# Minibinder variants against a plasmid stabilization protein

The target is a plasmid stabilization protein from Actinomycetota.

Target sequence: MPERITSYHVEFTSKARKQLKKFDRFDARIIVTWIQKNLEGCEDPRALGKGLTSNRSGEWRYRVGSYRILAYIHDQKVTIEVFAIGHRKDIYDA

Starting binder sequence: SREELIAALKKLYEQMKAAAKAGSKEAAEEVFSDVLDVMEQAEDDNDELLNRMANRILSMILKFLRRHDALEKAAQQ

Computed backbone of the complex, before any changes:
């Protein structure tokens, strides 16, 4: 029996979906492409980005050009829950 | 109406299945955008059924796009 491989699944909160909708099509495509390449199906959601307060708080930030993606990492559900997406100025001032 | 949004999401689910069968990255990206449009119309941001349906479709799309990218890279070797 092959060993089980842990693969994380990406989900979006309602807030994150609304934020993604507000971007123009090119920027939204860049962000979604980055997410599907680096987060969906990944084994280590903390290999990229930085923890917001500590590596073990579960809140994580990723950088995609001038954009930032904020997520909760739920290890028990093997889920990356994206809760905010925005430009670096906007996402830290909120 | 909520019932119309449920019907639209069911249609988008079928469209994503068709996009995956056809291997069409462009169709999958269009479905992604359409799901966001439908969910923007929801009056209750905390509607659990609509949110679950949307996340299911978006998950299908992300998994398809990752698999499509992997198949393209393998074909170039």
């Amino acid at each position: 029996m092959p060993e089980r491989i842990t693969s994380y699944h990406v989900e979006f909160t309602s807030k994150a979906r609304k934020q993604l909708k507000k971007f123009d099509r090119f920027d939204a495509r860049i962000i979604v492409t980055w997410i599907q390449k680096n987060l969906e199906g990944c084994e280590d959601p903390r290999a990229l980005g930085k923890g917001l307060t500590s590596n073990r708080s579960g809140e994580w930030r990723y950088r995609v050009g001038s954009y930032r993606i904020l997520a909760y990492i739920h290890d028990q559900k093997v889920t990356i829950e994206v809760f905010a997406i925005g430009h670096r100025k906007d996402i830290y001032d909120a | 109406s909520r019932e119309e949004l449920i019907a639209a999401l069911k249609k988008l689910y079928e469209q994503m299945k068709a996009a995956a069968k056809a291997g069409s990255k462009e169709a999958a990206e269009e479905v992604f955008s359409d799901v966001l449009d439908v969910m923007e119309q929801a009056e209750d941001d905390n509607d659990e059924l609509l949110n679950r349906m949307a996340n299911r479709i978006l998950s299908m799309i992300l998994k398809f796009l990752r698999r499509h990218d992997a198949l393209e890279k393998a074909a170039q070797q």

Nothing here is measured in a lab: the structures are predictions, and each effect is judged from how a model rates the interface.

## Helix 3 near target E40

S59Y on the starting binder gives a poorer predicted binder. The serine, on helix 3, only grazes target H9 and E40, and with tyrosine the model cannot place the binder reliably. There may be too little room for a ring, though an uncertain pose cannot confirm that. The starting design remains the reference, meaning the best design so far, on which each new variant is built.

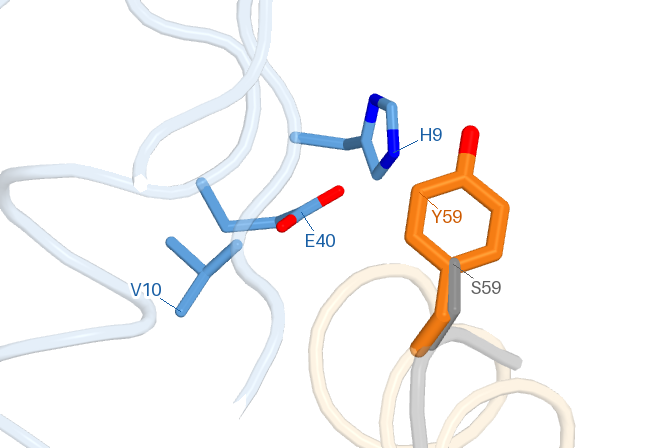
S59Y near target H9, V10 and E40, with the old side chain in gray, the new one in orange and target residues in blue. Each close-up shows one of several predicted models, with close polar atoms joined by dashes; the text counts only contacts that most of the models share.

R66K is predicted to boost binding. Further along helix 3, the arginine hydrogen bonds with target Q36 and the backbone of target K37 and E40. Lysine keeps the bonds to Q36 and K37 but lacks the one to E40 in this structure, so the contacts do not explain the gain. Its smaller charged tip may simply fit better here. R66K goes into the reference.

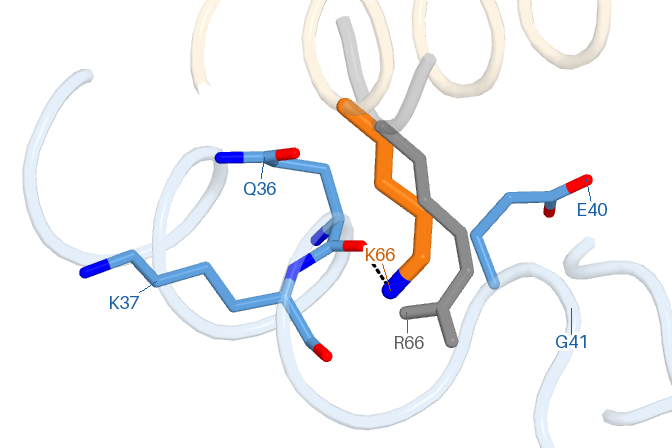
R66K alongside target Q36, K37, E40 and G41.

## The helix 2 face

With M39S, the design is expected to be a much stronger binder. Methionine rests against target R17, while serine keeps that contact and adds a hydrogen bond. Binder A54 also comes to lie against R17, although binder F32 and L65 lose their packing with target F12 and Q36, respectively. A small polar side chain probably gives the arginine both a partner and room to settle between the helices. The reference now carries M39S+R66K.

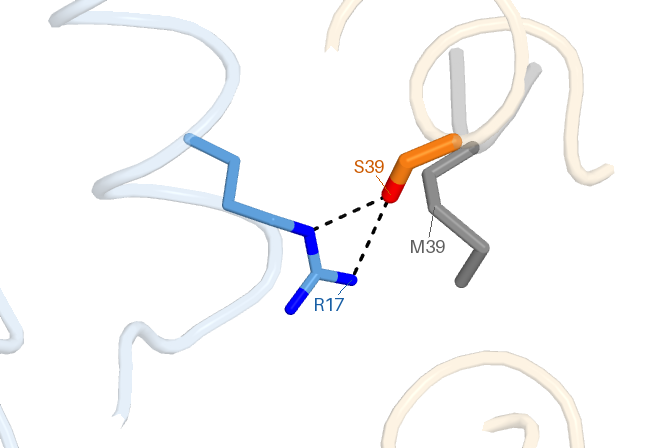
M39S next to target R17.

K25Q is computed to be unfavorable. Binder K25 sits close to target R29, so removing its positive charge might seem helpful. Glutamine, however, finds no lasting contact with the target. Elsewhere, binder K73 approaches the similarly charged target K37, and binder D69 loses its hydrogen bond to target Q36. Those shifts may outweigh any local relief, and K25 stays.

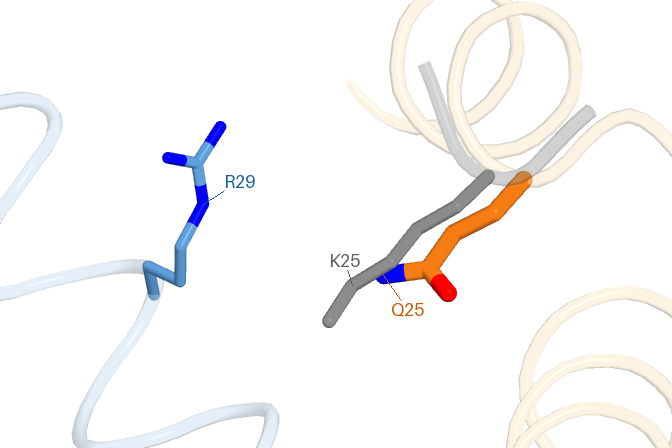
K25Q and target R29.

L36F is predicted to diminish binding sharply. Leucine lies against target R17, L20 and K21, where it can meet another leucine and the hydrocarbon stems of the basic side chains. With phenylalanine, the complex has no dependable predicted arrangement. A broad, rigid ring is probably the wrong shape for this patch.

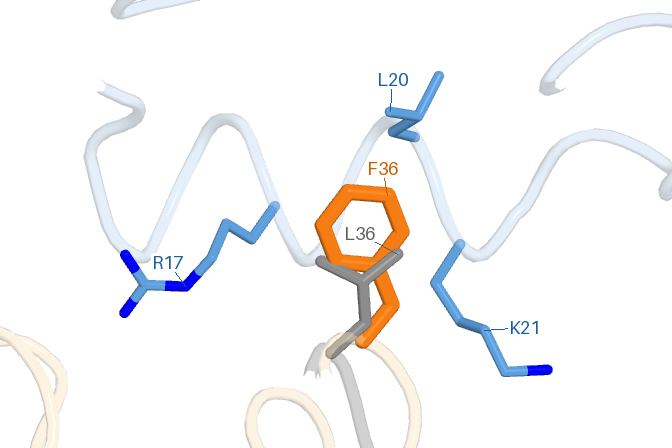
L36F facing target R17, L20 and K21.

L36M makes a far poorer predicted binder as well. Methionine still touches target R17 and K21 but loses L20. Binder E40 also stops packing against target K21, and the hydrogen bond from binder D69 to target Q36 disappears. Taken with the phenylalanine result, this suggests that being hydrophobic is not enough and that leucine's compact, branched shape matters. The reference keeps L36.

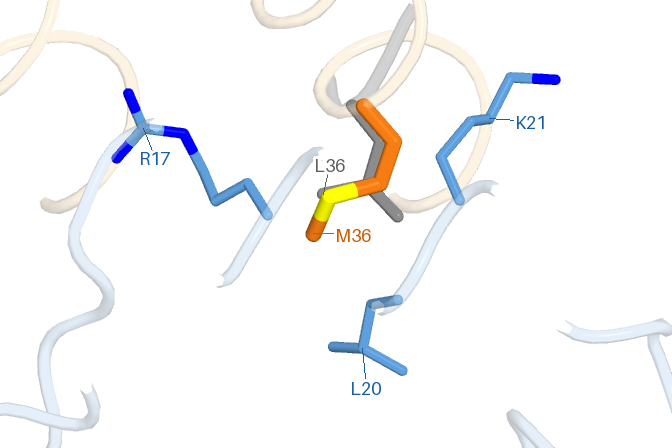
L36M among target R17, L20 and K21.

## Helix 3 along the target strand

N55K is computed to be strongly unfavorable. Binder N55 lies against target E11 and hydrogen bonds to the backbone of target F12, a natural job for an amide beside a strand. Lysine only brushes E11, F12 and R17, with no salt bridge to the glutamate. Binder S59 and K63 pick up contacts with target H9, but these apparently cannot make up for losses that include the backbone bond and the salt bridge from binder E40 to target K21.

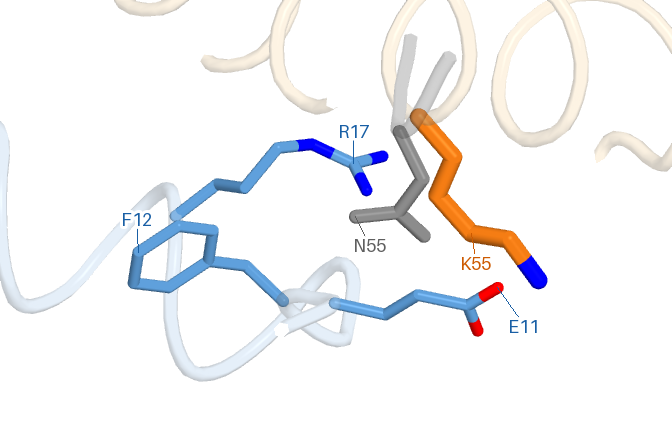
N55K beside target E11, F12 and R17.

The L62M variant is expected to be a much weaker binder. In the reference, L62 spans the target's strand and helix, touching V10, F12, I35, Q36 and E40. Methionine retains all but V10, and binder K66 loses a hydrogen bond to the backbone of target Q36. Leucine's fork likely fills this site in a way that an unbranched chain cannot.

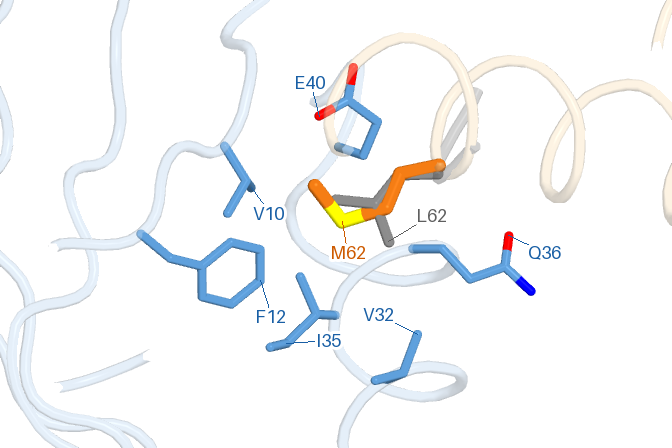
L62M surrounded by target V10, F12, V32, I35, Q36 and E40.

L58Y is predicted to diminish binding greatly. One turn back along the helix, L58 nestles against target F12 and R17. The tyrosine variant cannot be positioned with confidence, so there are no new contacts worth interpreting. A plausible reading is that the site has no space for a larger ring with a polar tip.

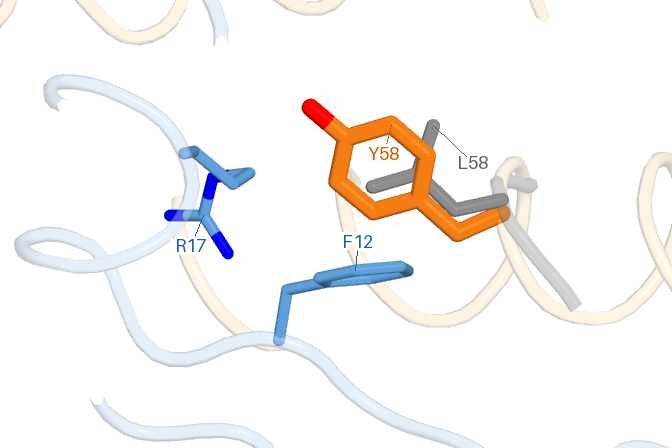
L58Y with target F12 and R17.

N51Y yields a poorer predicted binder. Asparagine hydrogen bonds to target R17, whereas tyrosine turns to target E11, packing against it and forming a hydrogen bond. Binder E43 and D45 gain contacts nearby, but D45 loses its salt bridge to target K18 and binder A54 leaves R17. The new interactions seem to be worth less than the arrangement around R17 that they replace.

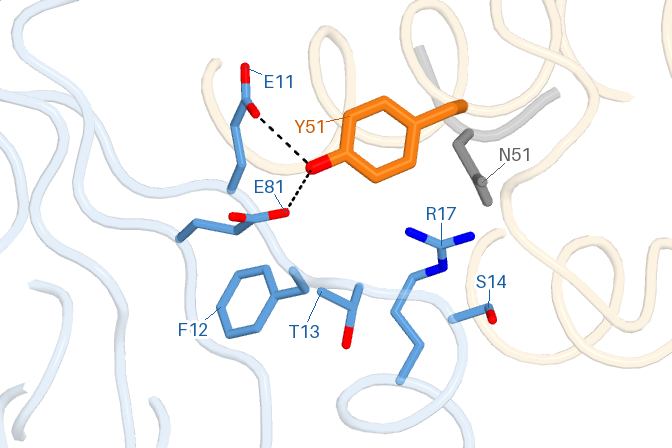
N51Y near target E11, F12, T13, S14, R17 and E81.

L58E is computed to be highly unfavorable. Leucine's packing against target F12 and R17 again gives way to an unreliable pose. Glutamate could in principle pair with the arginine, but burying a carboxylate beside a phenylalanine is costly. Both substitutions at 58 are consistent with a need for a medium-sized, nonpolar side chain.

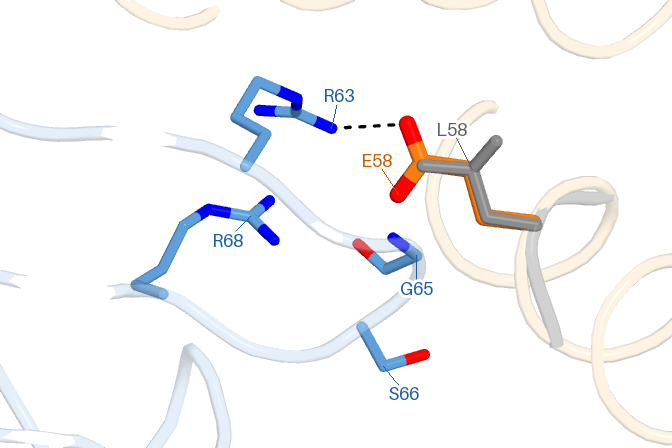
L58E, with the old binder laid onto the new pose, near target R63, G65, S66 and R68.

N55S produces a much poorer predicted binder. Serine is only marginally in touch with target E11, F12 and R17, and the hydrogen bond to the F12 backbone is gone. Binder D37 and E40 also lose contacts with target K21. Since both a longer and a shorter polar residue miss the backbone bond, asparagine's reach and amide geometry probably matter. None of these helix 3 variants displaces the M39S+R66K reference.

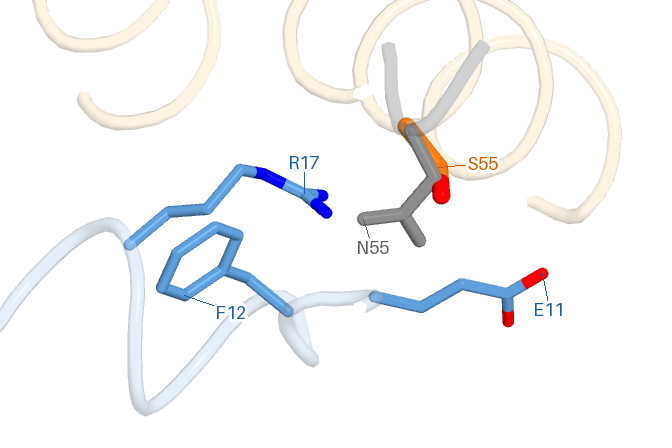
N55S beside target E11, F12 and R17.

## The rim of the interface

K25R is predicted to leave binding about unchanged. Arginine, like lysine, puts a positive charge from helix 2 near target R29, so the local chemistry is much the same. Some contacts with target Q36 and S14 shift, with no apparent net effect. The reference retains lysine.

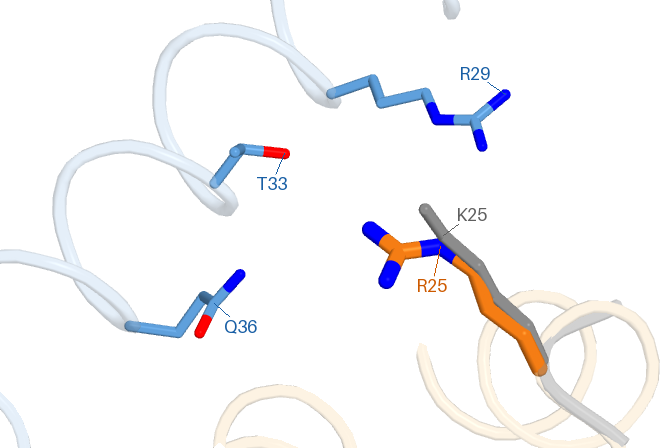
K25R near target R29, T33 and Q36.

H68E is computed to be roughly neutral. Neither histidine nor glutamate at this helix 3 position holds a contact with the target, which probably explains why the added charge is tolerated. Elsewhere, gains such as binder F32 against target F12 come with losses such as binder D45 against target S14. The substitution is not carried forward.

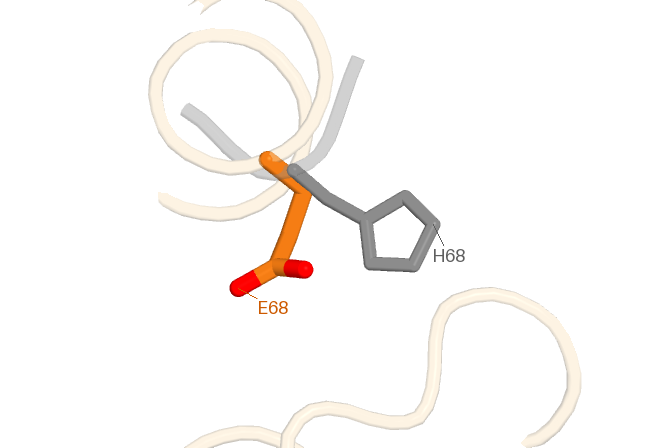
H68E, with no target residue close enough to be drawn.

## Along the target helix bearing R17 and L20

The N51E variant is expected to be a weaker binder. Asparagine's hydrogen bond to target R17 becomes a salt bridge, which looks attractive on paper. As with N51Y, though, binder A54 no longer lies against R17. That shared loss suggests that N51 helps hold the arginine in a position that suits its other partners, so N51 stays.

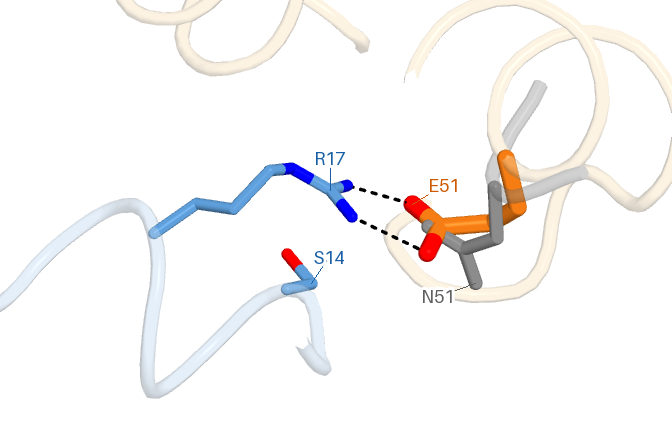
N51E with target S14 and R17.

A42Q gives a better predicted binder. Alanine, in the loop between helices 2 and 3, has no persistent target contact. Q42 hydrogen bonds to target R17 and, through its backbone, to target K18. Binder D45 gains packing with target K15, as does binder K66 with target E40. The longer, neutral polar side chain seems to add enough to offset some losses, including the salt bridge from binder E40 to target K21 and the contact of binder L62 with target I35. A42Q joins the reference.

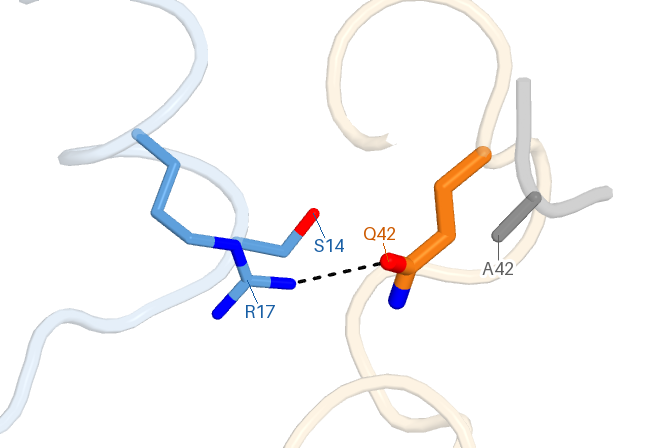
A42Q next to target S14 and R17.

F32Y is predicted to diminish binding. On helix 2, phenylalanine touches both target L20 and V32, while tyrosine keeps only V32. Binder K66 and D69 also lose hydrogen bonds, to the target's E40 backbone and Q36 respectively. The added hydroxyl probably sits poorly in this nonpolar patch and displaces the ring. F32 is retained.

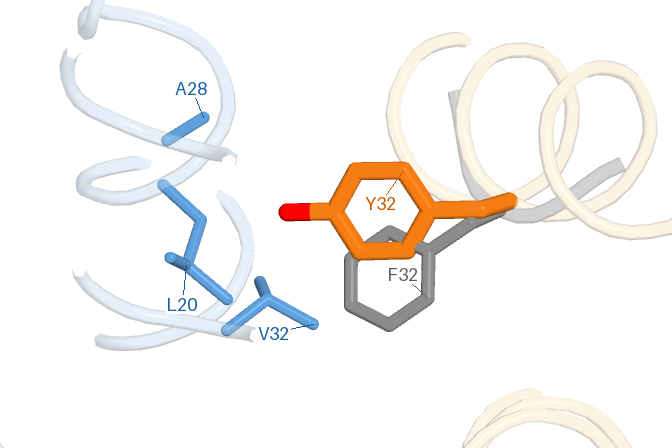
F32Y facing target L20, A28 and V32.

## The interface as a whole

The best design of the series carries M39S+A42Q+R66K. It has a confidently predicted interface and is expected to be a much stronger binder than the starting design.

Final binder sequence: SREELIAALKKLYEQMKAAAKAGSKEAAEEVFSDVLDVSEQQEDDNDELLNRMANRILSMILKFLKRHDALEKAAQQ

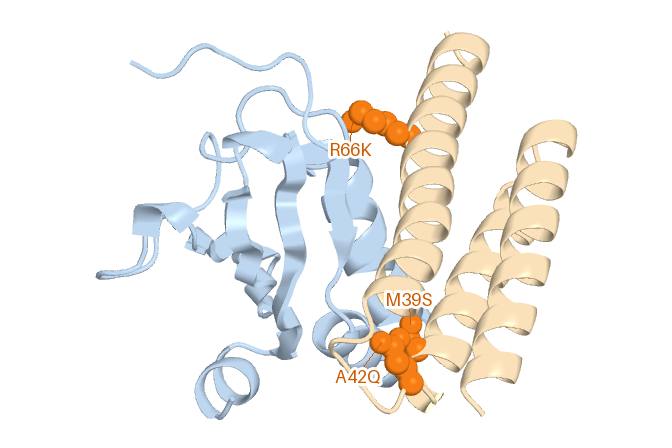
The whole final complex, with the target in pale blue, the binder in pale orange and the side chains of M39S+A42Q+R66K as orange spheres.

For this target, the predictions favor a closely fitted nonpolar center. Binder F32 and L36 cover the region around target L20, while binder L58 and L62 meet target F12. Phenylalanine at 32 and leucine at the other three beat every alternative tried. Avoid methionine at 36 or 62, aromatic rings at 36 or 58, glutamate at 58 and tyrosine at 32.

Around target R17, they favor neutral hydrogen-bonding partners: a small serine at binder position 39, glutamine at 42 and asparagine at 51, with A54 close against the arginine. Bulk at 39 or 51 fares worse, and so does a salt bridge from 51. At 55, asparagine reaches the target F12 backbone, and both lysine and serine carry a large predicted cost.

At the edges, lysine is preferred over arginine at binder position 66, where in the final model it bonds to the backbone of target Q36, K37 and E40. Binder E29, D37 and D45 pair with target R29, K21 and K18, although no variant tests them directly. Binder position 68 accepts histidine or glutamate, and position 25 is predicted to do about equally well with lysine or arginine but worse with glutamine.